Antibody Fv variants against ApaG

The target is the Co2+/Mg2+ efflux protein ApaG from Flavobacteriaceae.

Target sequence: MVSKITRGIKIIVKVQYVKQSLHLNNLVNFFNYEISIENQGNDVVQLLRRYWLIKDSFNNDEVVEGDGVIGQKPIVNPNETFQYTSGSYIQGVIGSMQGYFTFVNFSTSQIFHVRIPLFNMSVPYIYN

Starting Fv, numbered sequentially along each chain: VH: QVQLVQSGAEVKKPGASVKVSCKASGYSLKYYSINWVRQAPGQGLEWMGDINFNNGKTQYDKKFQGRVTMTRDTSISTAYMELSRLRSDDTAVYYCARRRLREPYDPGDLVWGQGTTVTVSS VL: DIQMTQSPSFLSASVGDRVTITCRASQGIFNLLAWYQQKPEKAPKRLIYAASNLQSGVPSRFSGSGSGTEFTLTISSLQPEDFATYYCQQNFLSAWTFGQGTKLEIK

Predicted structure:
């Protein structure tokens, strides 16, 4: 579990290894991650976009970005938490994700970035 | 509305090649893959392969390996699928569909093209 | 790699009936399973993603359930516009695989 606060917005990430699967003669390792977005500030904010940098020991870095999260652009009131689950895969046994969310502050009309803390994606060691 | 517009119907002879285009009208395919799926008359959907629109990397189903080439042109937001050494059983409707890269839980604004009929006749 | 098997291949039903279609994956895919509807001469339309999540704009009479290797699509009260072919698709791996389809016909 990792967390980071940017401009009063706390991001908490819980990551879990799920399984390995064979895909077109390559192994892929699938991870779920749960994101909590807690507004510790005094202003209403809305999440607009996401940006991810995905690192994978077997592949070049890849950037992914898009609107919202899981098809939503949540409005987060002061002292409110928005939570969602998503996932990704890597071909290696070690990788990471990090990035930022883009928010708008309804009181100031400012667009600002909130850092998503780096979390590692590591396949657990297995004897049998 | 967000659309993928495919090139028109094609009639080909056995042994020829066909190249189908798939264009994002008025928007970018950055951070998407373009998947190619075909459907022979009265049959189900058959995945052929995909192309990562950011880096151009491709994956092909084993059945088409060696006969299919998928490419893209980022300047015009267009993907292409070329199938060579056509046989009569390649007669099908060929669809393109976009998918968000690397995030399977994200609904990803999935969009299908309208389909391109390719008829292979002797 | 992951094979998807649907049953039944054909289904005849009347308006108002409750209809179920099943899909089996050859290996565990968690809940990363989509259901598609396809009408003649049209591209497939996704109804459900992640086994049970309704796509925006899809009527609530459609529902999905299951995880692991066994999945079900249910239409609670069949309507005239629901006569189509239905496909399951694994969305766990980037390479899509589809079930062979279930054709739903009016009785």
């Amino acid at each position: 579990m990792v967390s980071k606060i940017t401009r009063g917005i706390k991001i908490i990430v819980k990551v879990q290894y799920v399984k390995q699967s064979l895909h077109l003669n390559n192994l892929v390792n699938f991870f779920n991650y749960e994101i909590s977005i807690e507004n510790q500030g005094n202003d209403v904010v809305q999440l607009l976009r996401r940006y991810w940098l995905i690192k994978d020991s077997f592949n070049n870095d890849e950037v992914v970005e898009g609107d919202g999260v899981i098809g939503q652009k949540p409005i987060v009131n002061p002292n409110e938490t928005f939570q969602y689950t998503s996932g990704s895969y890597i071909q290696g046994v070690i990788g990471s994700m990090q990035g930022y969310f883009t928010f708008v502050n309804f009181s100031t009309s400012q667009i600002f970035h909130v850092r998503i803390p780096l979390f590692n994606m590591s396949v657990p060691y297995i004897y049998n | 509305q967000v659309q993928l517009v495919q090139s028109g119907a094609e009639v080909k002879k056995p042994g020829a090649s066909v190249k189908v285009s798939c264009k994002a009208s008025g928007y970018s395919l950055k951070y998407y893959s373009i998947n190619w799926v075909r459907q022979a008359p009265g049959q189900g959907l058959e995945w052929m392969g995909d192309i990562n629109f950011n880096n151009g990397k491709t994956q092909y189903d084993k059945k088409f390996q060696g006969r299919v080439t998928m490419t893209r042109d980022t300047s015009i937001s267009t993907a292409y699928m070329e199938l060579s050494r056509l046989r009569s059983d390649d007669t099908a409707v060929y669809y393109c569909a976009r998918r968000r890269l690397r995030e399977p839980y994200d609904p990803g604004d999935l969009v299908w093209g309208q389909g391109t009929t390719v008829t292979v006749s002797s | 790699d992951i094979q998807m098997t649907q049953s039944p291949s054909f289904l005849s039903a009347s308006v108002g009936d409750r209809v179920t279609i099943t899909c089996r994956a050859s290996q565990g895919i968690f809940n990363l399973l989509a259901w598609y509807q396809q009408k003649p001469e049209k591209a497939p339309k996704r109804l459900i993603y992640a086994a049970s999540n309704l796509q925006s704009g899809v009527p609530s009479r459609f529902s999905g359930s299951g995880s692991g290797t066994e999945f079900t699509l249910t239409i609670s009260s069949l309507q005239p516009e629901d006569f189509a072919t239905y496909y399951c698709q694994q969305n766990f791996l980037s390479a899509w695989t589809f079930g062979q389809g279930t054709k739903l016909e009016i009785k």

All structures and effects below come from comparing computed models of the complex, and none has been measured.

Step 1. Heavy Y105→F. Predicted binding by this variant trails that of the starting design, which remains the incumbent. In CDR-H3, the tyrosine lies against target F30, S86 and G87 and forms a hydrogen bond to target N32. Phenylalanine keeps only the contact with F30, and light S94 also loses its hydrogen bond to target H23. The side chains differ by just a hydroxyl, so that group probably both supplies the bond to N32 and holds the ring in place across the target's strands.

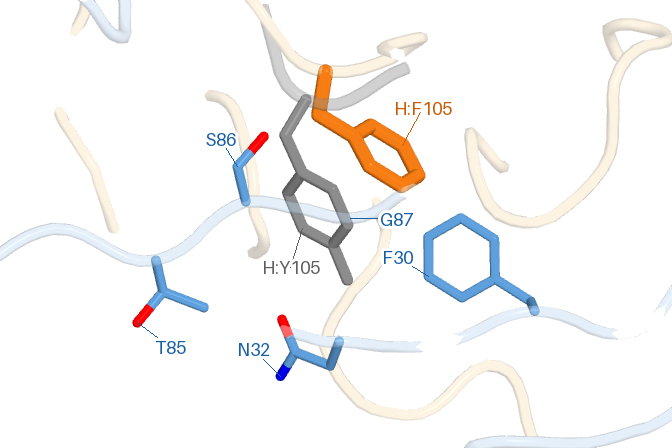
Heavy Y105→F near target F30, N32, S86 and G87, with the old side chain in gray, the new one in orange and target residues in blue. Only one of the repeated predictions is pictured each time, with dashes for its possible hydrogen bonds; the text follows the consensus of the predictions, so the two can differ.

Step 2. Heavy R100→Y. The model indicates that this mutation strongly disfavors complex formation, and it is dropped. The CDR-H3 arginine makes a hydrogen bond to the backbone of target E65, although it sits near the like charge of target R50. With tyrosine, the Fv cannot be placed reliably, so there are no new contacts to compare. One reading is that a long, flexible donor reaching the target backbone is worth more than relief from the repulsion. A rigid ring may also fit the space poorly.

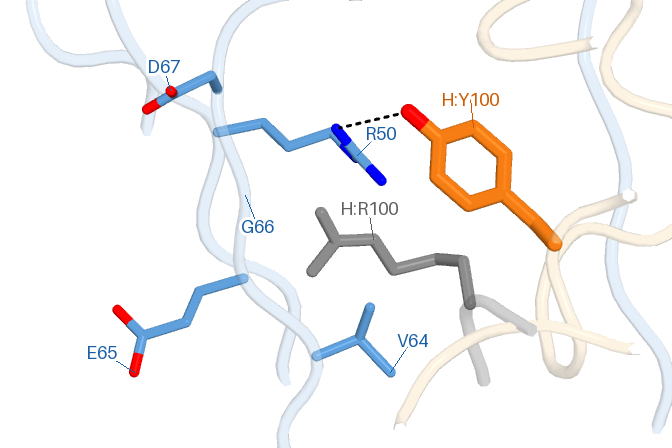
Heavy R100→Y beside target R50, V64, E65 and G66.

Step 3. Heavy Y31→P. In the prediction, this change appears to compromise binding, so the tyrosine stays. From CDR-H1 it rests along target V63, V64 and E65, with a hydrogen bond to E65. Proline makes no lasting contact with the target, and the Fv shifts, separating heavy P104 from target F30 and breaking the bond between light S94 and target H23. A broad aromatic side chain can cover an exposed stretch of strand as proline cannot, and here it may help orient the whole Fv.

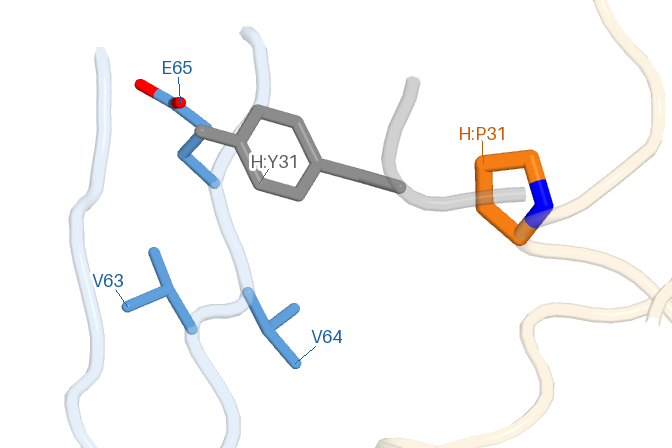
Heavy Y31→P alongside target V63, V64 and E65.

Step 4. Heavy R102→K. Computed binding by the lysine variant surpasses that of the starting design, making it the incumbent. Like the arginine, this CDR-H3 lysine nestles against target I54, E62, V64 and Y89, bonds through its own backbone to target S88, and forms a hydrogen bond to the backbone of Y89. The arginine's salt bridge to E62 is gone, so the contacts do not explain the gain. Possibly a compact amine fits this partly hydrophobic site more easily than a wide guanidinium group.

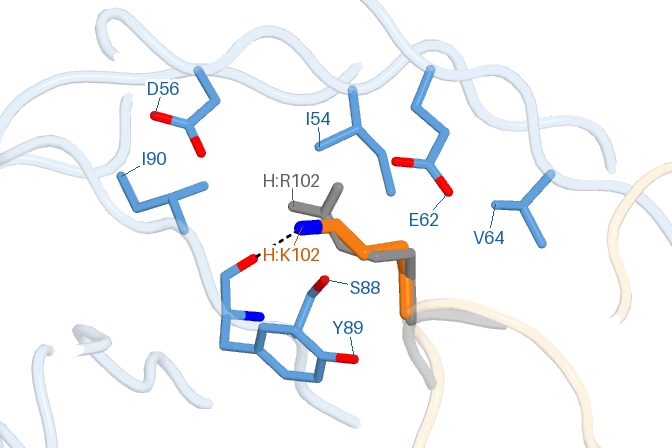
Heavy R102→K among target I54, E62, V64, S88 and Y89.

Step 5. Light S94→M. The mutation is predicted to disfavor complex formation and is not kept. Serine in CDR-L3 forms a hydrogen bond to target H23, whereas methionine only leans against that histidine. Next door, light A95 loses its contact with target L24. The longer, nonpolar side chain seems to give up a useful polar interaction and may also disturb how the loop sits.

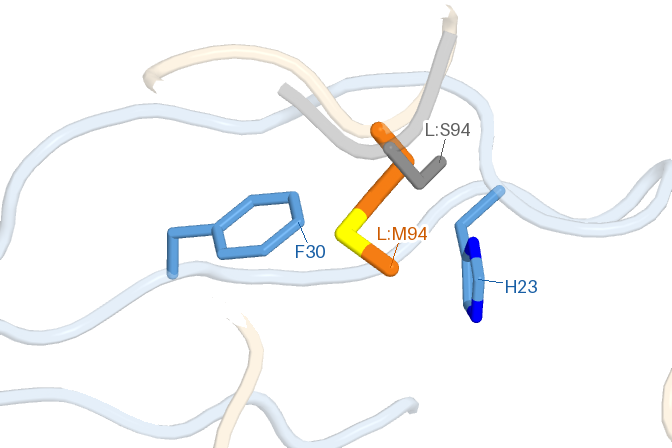
Light S94→M with target H23 and F30, the old binder superimposed on the new pose.

Step 6. Heavy E103→D. As modelled, this mutation appears to compromise binding severely, and the incumbent stands. The CDR-H3 glutamate forms a salt bridge with target R50, accepts a hydrogen bond from target W52, and lies against R50 and target V64. The aspartate variant yields no trustworthy arrangement of the complex. Because aspartate keeps the charge but is one methylene shorter, reach is the likely issue: the carboxylate may need the full length of glutamate to meet R50 and W52 together.

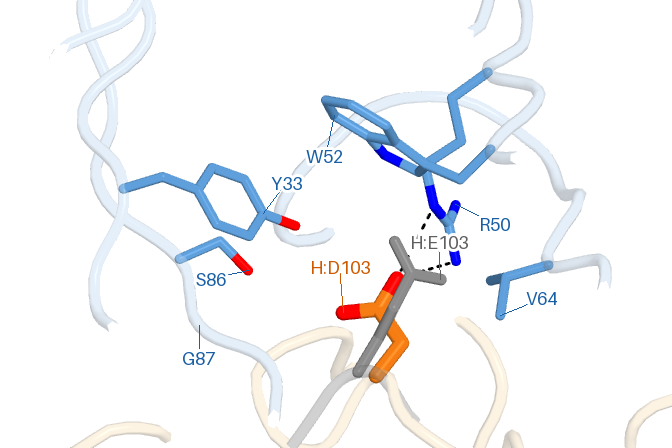
Heavy E103→D with nearby target residues, including R50, W52 and V64.

Step 7. Light S94→Y. Expected binding by this variant falls below that of the incumbent, so serine is retained. Tyrosine makes contact with target H23 and Y89, and the hydrogen bond to H23 now comes from its backbone. The added packing brings no net benefit. Taken with the methionine of step 5, this suggests that the position suits a small polar residue better than a bulky one.

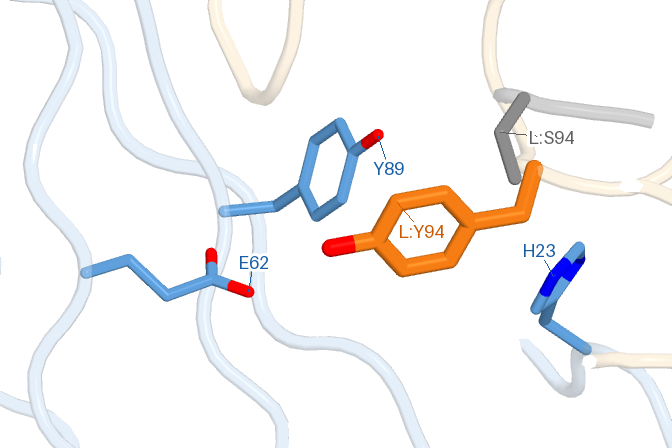
Light S94→Y near target H23, E62 and Y89.

Step 8. Light L32→F. Judging by the model, the mutation likely disfavors complex formation, and it is set aside. In the incumbent, this CDR-L1 leucine touches target F30, and phenylalanine does the same. The visible difference lies elsewhere, as framework residue heavy W47 parts from target L24. The local contacts leave the result unexplained, though the larger ring might nudge the Fv enough to loosen another part of the interface.

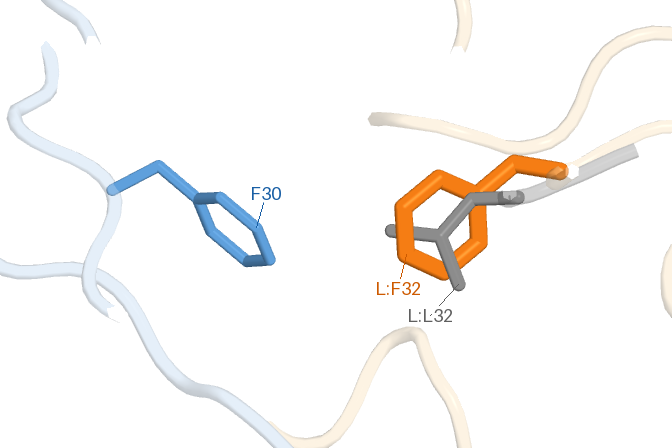
Light L32→F next to target F30.

Step 9. Heavy D106→S. By computation, this change appears to weaken binding greatly, and aspartate stays. In the incumbent, the CDR-H3 aspartate forms a salt bridge with target R50. With serine, the position of the Fv is too uncertain for contacts to be read. A neutral hydroxyl cannot replace an ion pair, and together with step 6 the result suggests that the acidic residues around R50 are central to the interface.

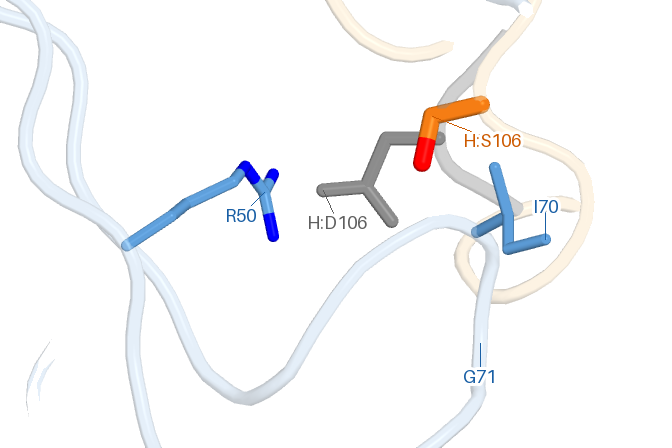
Heavy D106→S beside target R50, I70 and G71.

Step 10. Heavy L101→K. Predicted binding by this variant exceeds that of the incumbent, and the mutation is carried forward with heavy R102→K. The CDR-H3 leucine only grazes target E62 and V64, while lysine lies against E62 and forms a salt bridge with it. Heavy R100 gains contact with target E65, although heavy Y31 loses its contact with V64 and its hydrogen bond to E65. The benefit plausibly comes from replacing a little-used hydrophobic side chain with a positive one beside an acidic strand.

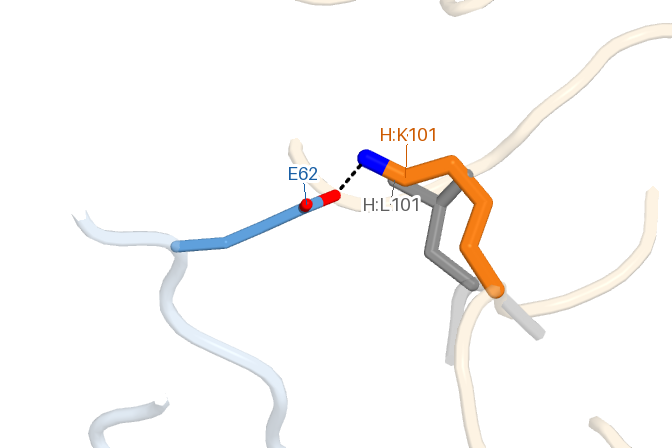
Heavy L101→K next to target E62.

Step 11. Heavy K102→A. In the model, this mutation appears to compromise binding, so lysine is kept. The lysine's packing against target I54, E62, V64 and Y89 and its hydrogen bonds to target S88 and Y89 give way to faint contact with target R50 and V64. Light Y49 also loses its bond to the backbone of target I70. Other contacts form without making up the difference: heavy D106 presses against R50, and the backbones of light S94 and A95 bond to target Y89 and H23, respectively. A methyl group is probably too short to fill the site.

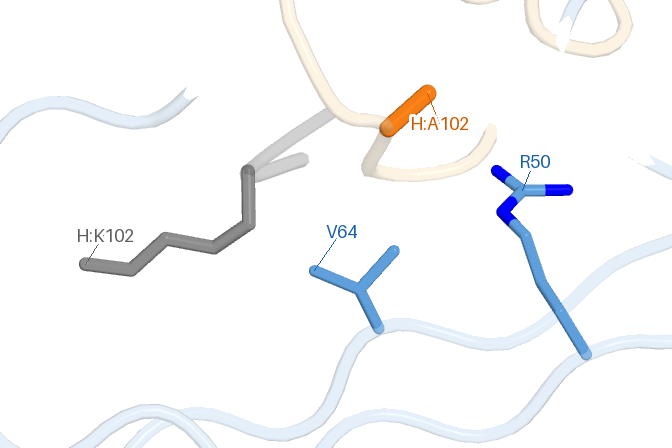
Heavy K102→A with target R50 and V64, the old binder overlaid on the new pose.

Step 12. Light F30→V. This mutation is computed to favor complex formation, and it joins the two heavy-chain lysines in the incumbent. The CDR-L1 phenylalanine rests on target V18, which valine scarcely reaches. However, light Q27 gains a hydrogen bond to target S21 and light L32 regains contact with target F30, while heavy K101 loses its salt bridge to target E62. The smaller side chain may let CDR-L1 settle more closely, so that its neighbors provide the gain.

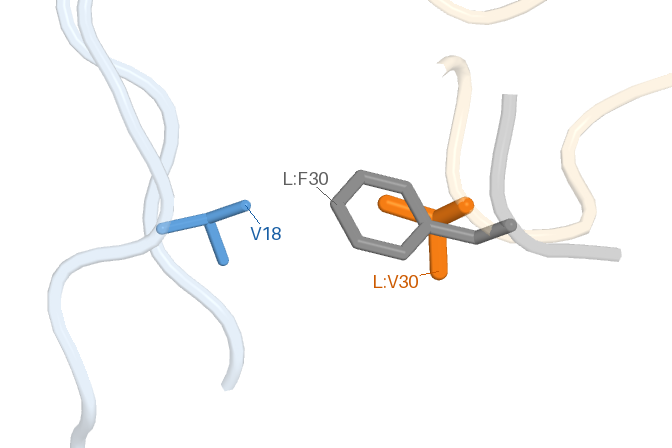
Light F30→V beside target V18.

Step 13. Light F92→L. Modelled binding by this variant trails that of the incumbent by a wide margin, and the mutation is discarded. The CDR-L3 phenylalanine spans target K19 and F30, whereas leucine reaches only F30. The effect spreads to CDR-H3, where heavy Y105 no longer packs against target N32 and heavy R100 draws away from target E65 and from the like charge of target R49. The flat ring probably braces the Fv on these strands in a way that a smaller, branched hydrophobic group cannot.

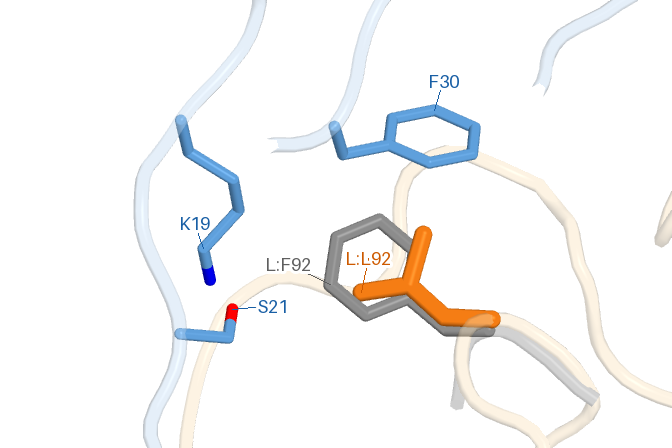
Light F92→L near target K19, S21 and F30.

Step 14. Light A95→P. The mutation is expected to disfavor complex formation strongly, so alanine remains. This CDR-L3 alanine sits against target L24, but proline finds no stable partner on the target. Heavy W47 also loses L24, and heavy R100 moves away from target E65 and R49, while light S94 gains a backbone hydrogen bond to target H23. Proline restricts the backbone and removes an amide hydrogen, which may reshape the loop and undo the packing around L24.

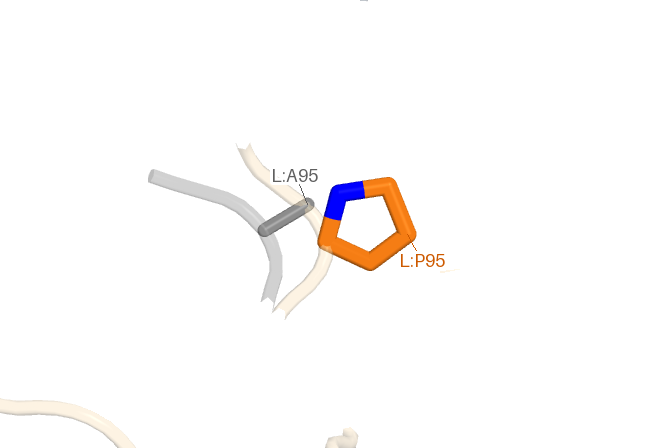
Light A95→P, with the old binder superimposed on the new pose and no target residue near enough to draw.

Step 15. Heavy K102→N. According to the prediction, this change appears to reduce binding, and the incumbent is unchanged. Asparagine preserves the lysine's contacts with target I54 and Y89 and the backbone-mediated bonds to target S88 and Y89. It adds packing against S88 and hydrogen bonds to S88 and target E62, but no longer packs against E62, and light Q27 loses a hydrogen bond to target K19. The contacts do not clearly account for the decline. Across the residues tried here, a long, slender chain with a small charged tip seems to fit best.

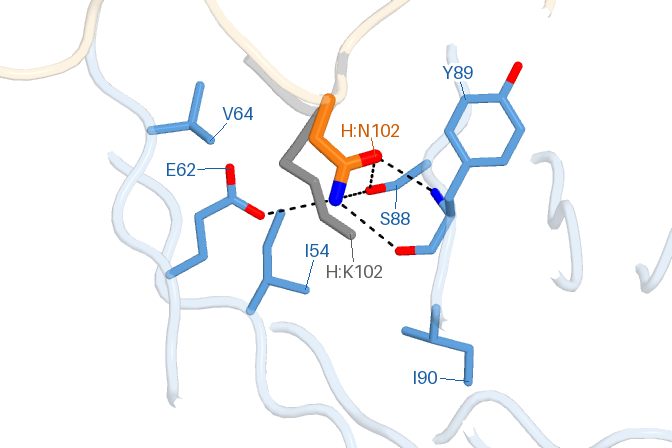
Heavy K102→N among target I54, E62, S88 and Y89.

The top-ranked design is the incumbent from step 12, heavy L101→K + heavy R102→K + light F30→V. Its predicted binding is far better than that of the starting design, and its interface is modelled with confidence.

Final Fv: VH: QVQLVQSGAEVKKPGASVKVSCKASGYSLKYYSINWVRQAPGQGLEWMGDINFNNGKTQYDKKFQGRVTMTRDTSISTAYMELSRLRSDDTAVYYCARRRKKEPYDPGDLVWGQGTTVTVSS VL: DIQMTQSPSFLSASVGDRVTITCRASQGIVNLLAWYQQKPEKAPKRLIYAASNLQSGVPSRFSGSGSGTEFTLTISSLQPEDFATYYCQQNFLSAWTFGQGTKLEIK

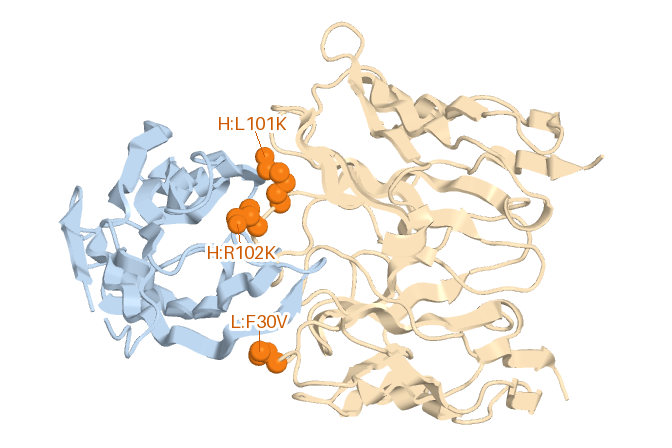
The whole final complex, with the target in pale blue, the Fv in pale orange and the side chains of heavy K101, heavy K102 and light V30 as orange spheres.

Against this face of ApaG, the predictions favor a CDR-H3 that meets target R50 with acidic side chains: glutamate at heavy 103, long enough to reach target W52 as well, and aspartate at heavy 106. Along the acidic strand from target E62 to E65, they favor arginine at heavy 100, lysines at heavy 101 and 102, and tyrosine at heavy 31. Lysine at heavy 102 outranks arginine, alanine and asparagine. A salt bridge to E62 seems optional, since the final model has none.

Around target F30, the predictions favor aromatic rings, with tyrosine at heavy 105 bonding to target N32 and phenylalanine at light 92 extending to target K19. Elsewhere on the light chain they prefer modest size: valine at 30 and leucine at 32 over phenylalanine, serine at 94 facing target H23, and alanine at 95 against target L24.

The changes with the largest predicted cost are shortening heavy E103, neutralizing heavy D106, exchanging heavy R100 for tyrosine, removing the ring of light F92 and placing proline at light 95. The models also disfavor proline at heavy 31, loss of the hydroxyl at heavy 105 and bulk at light 94. Extra contacts at the mutated residue are an unreliable guide to predicted binding, so each substitution is best judged across the whole interface.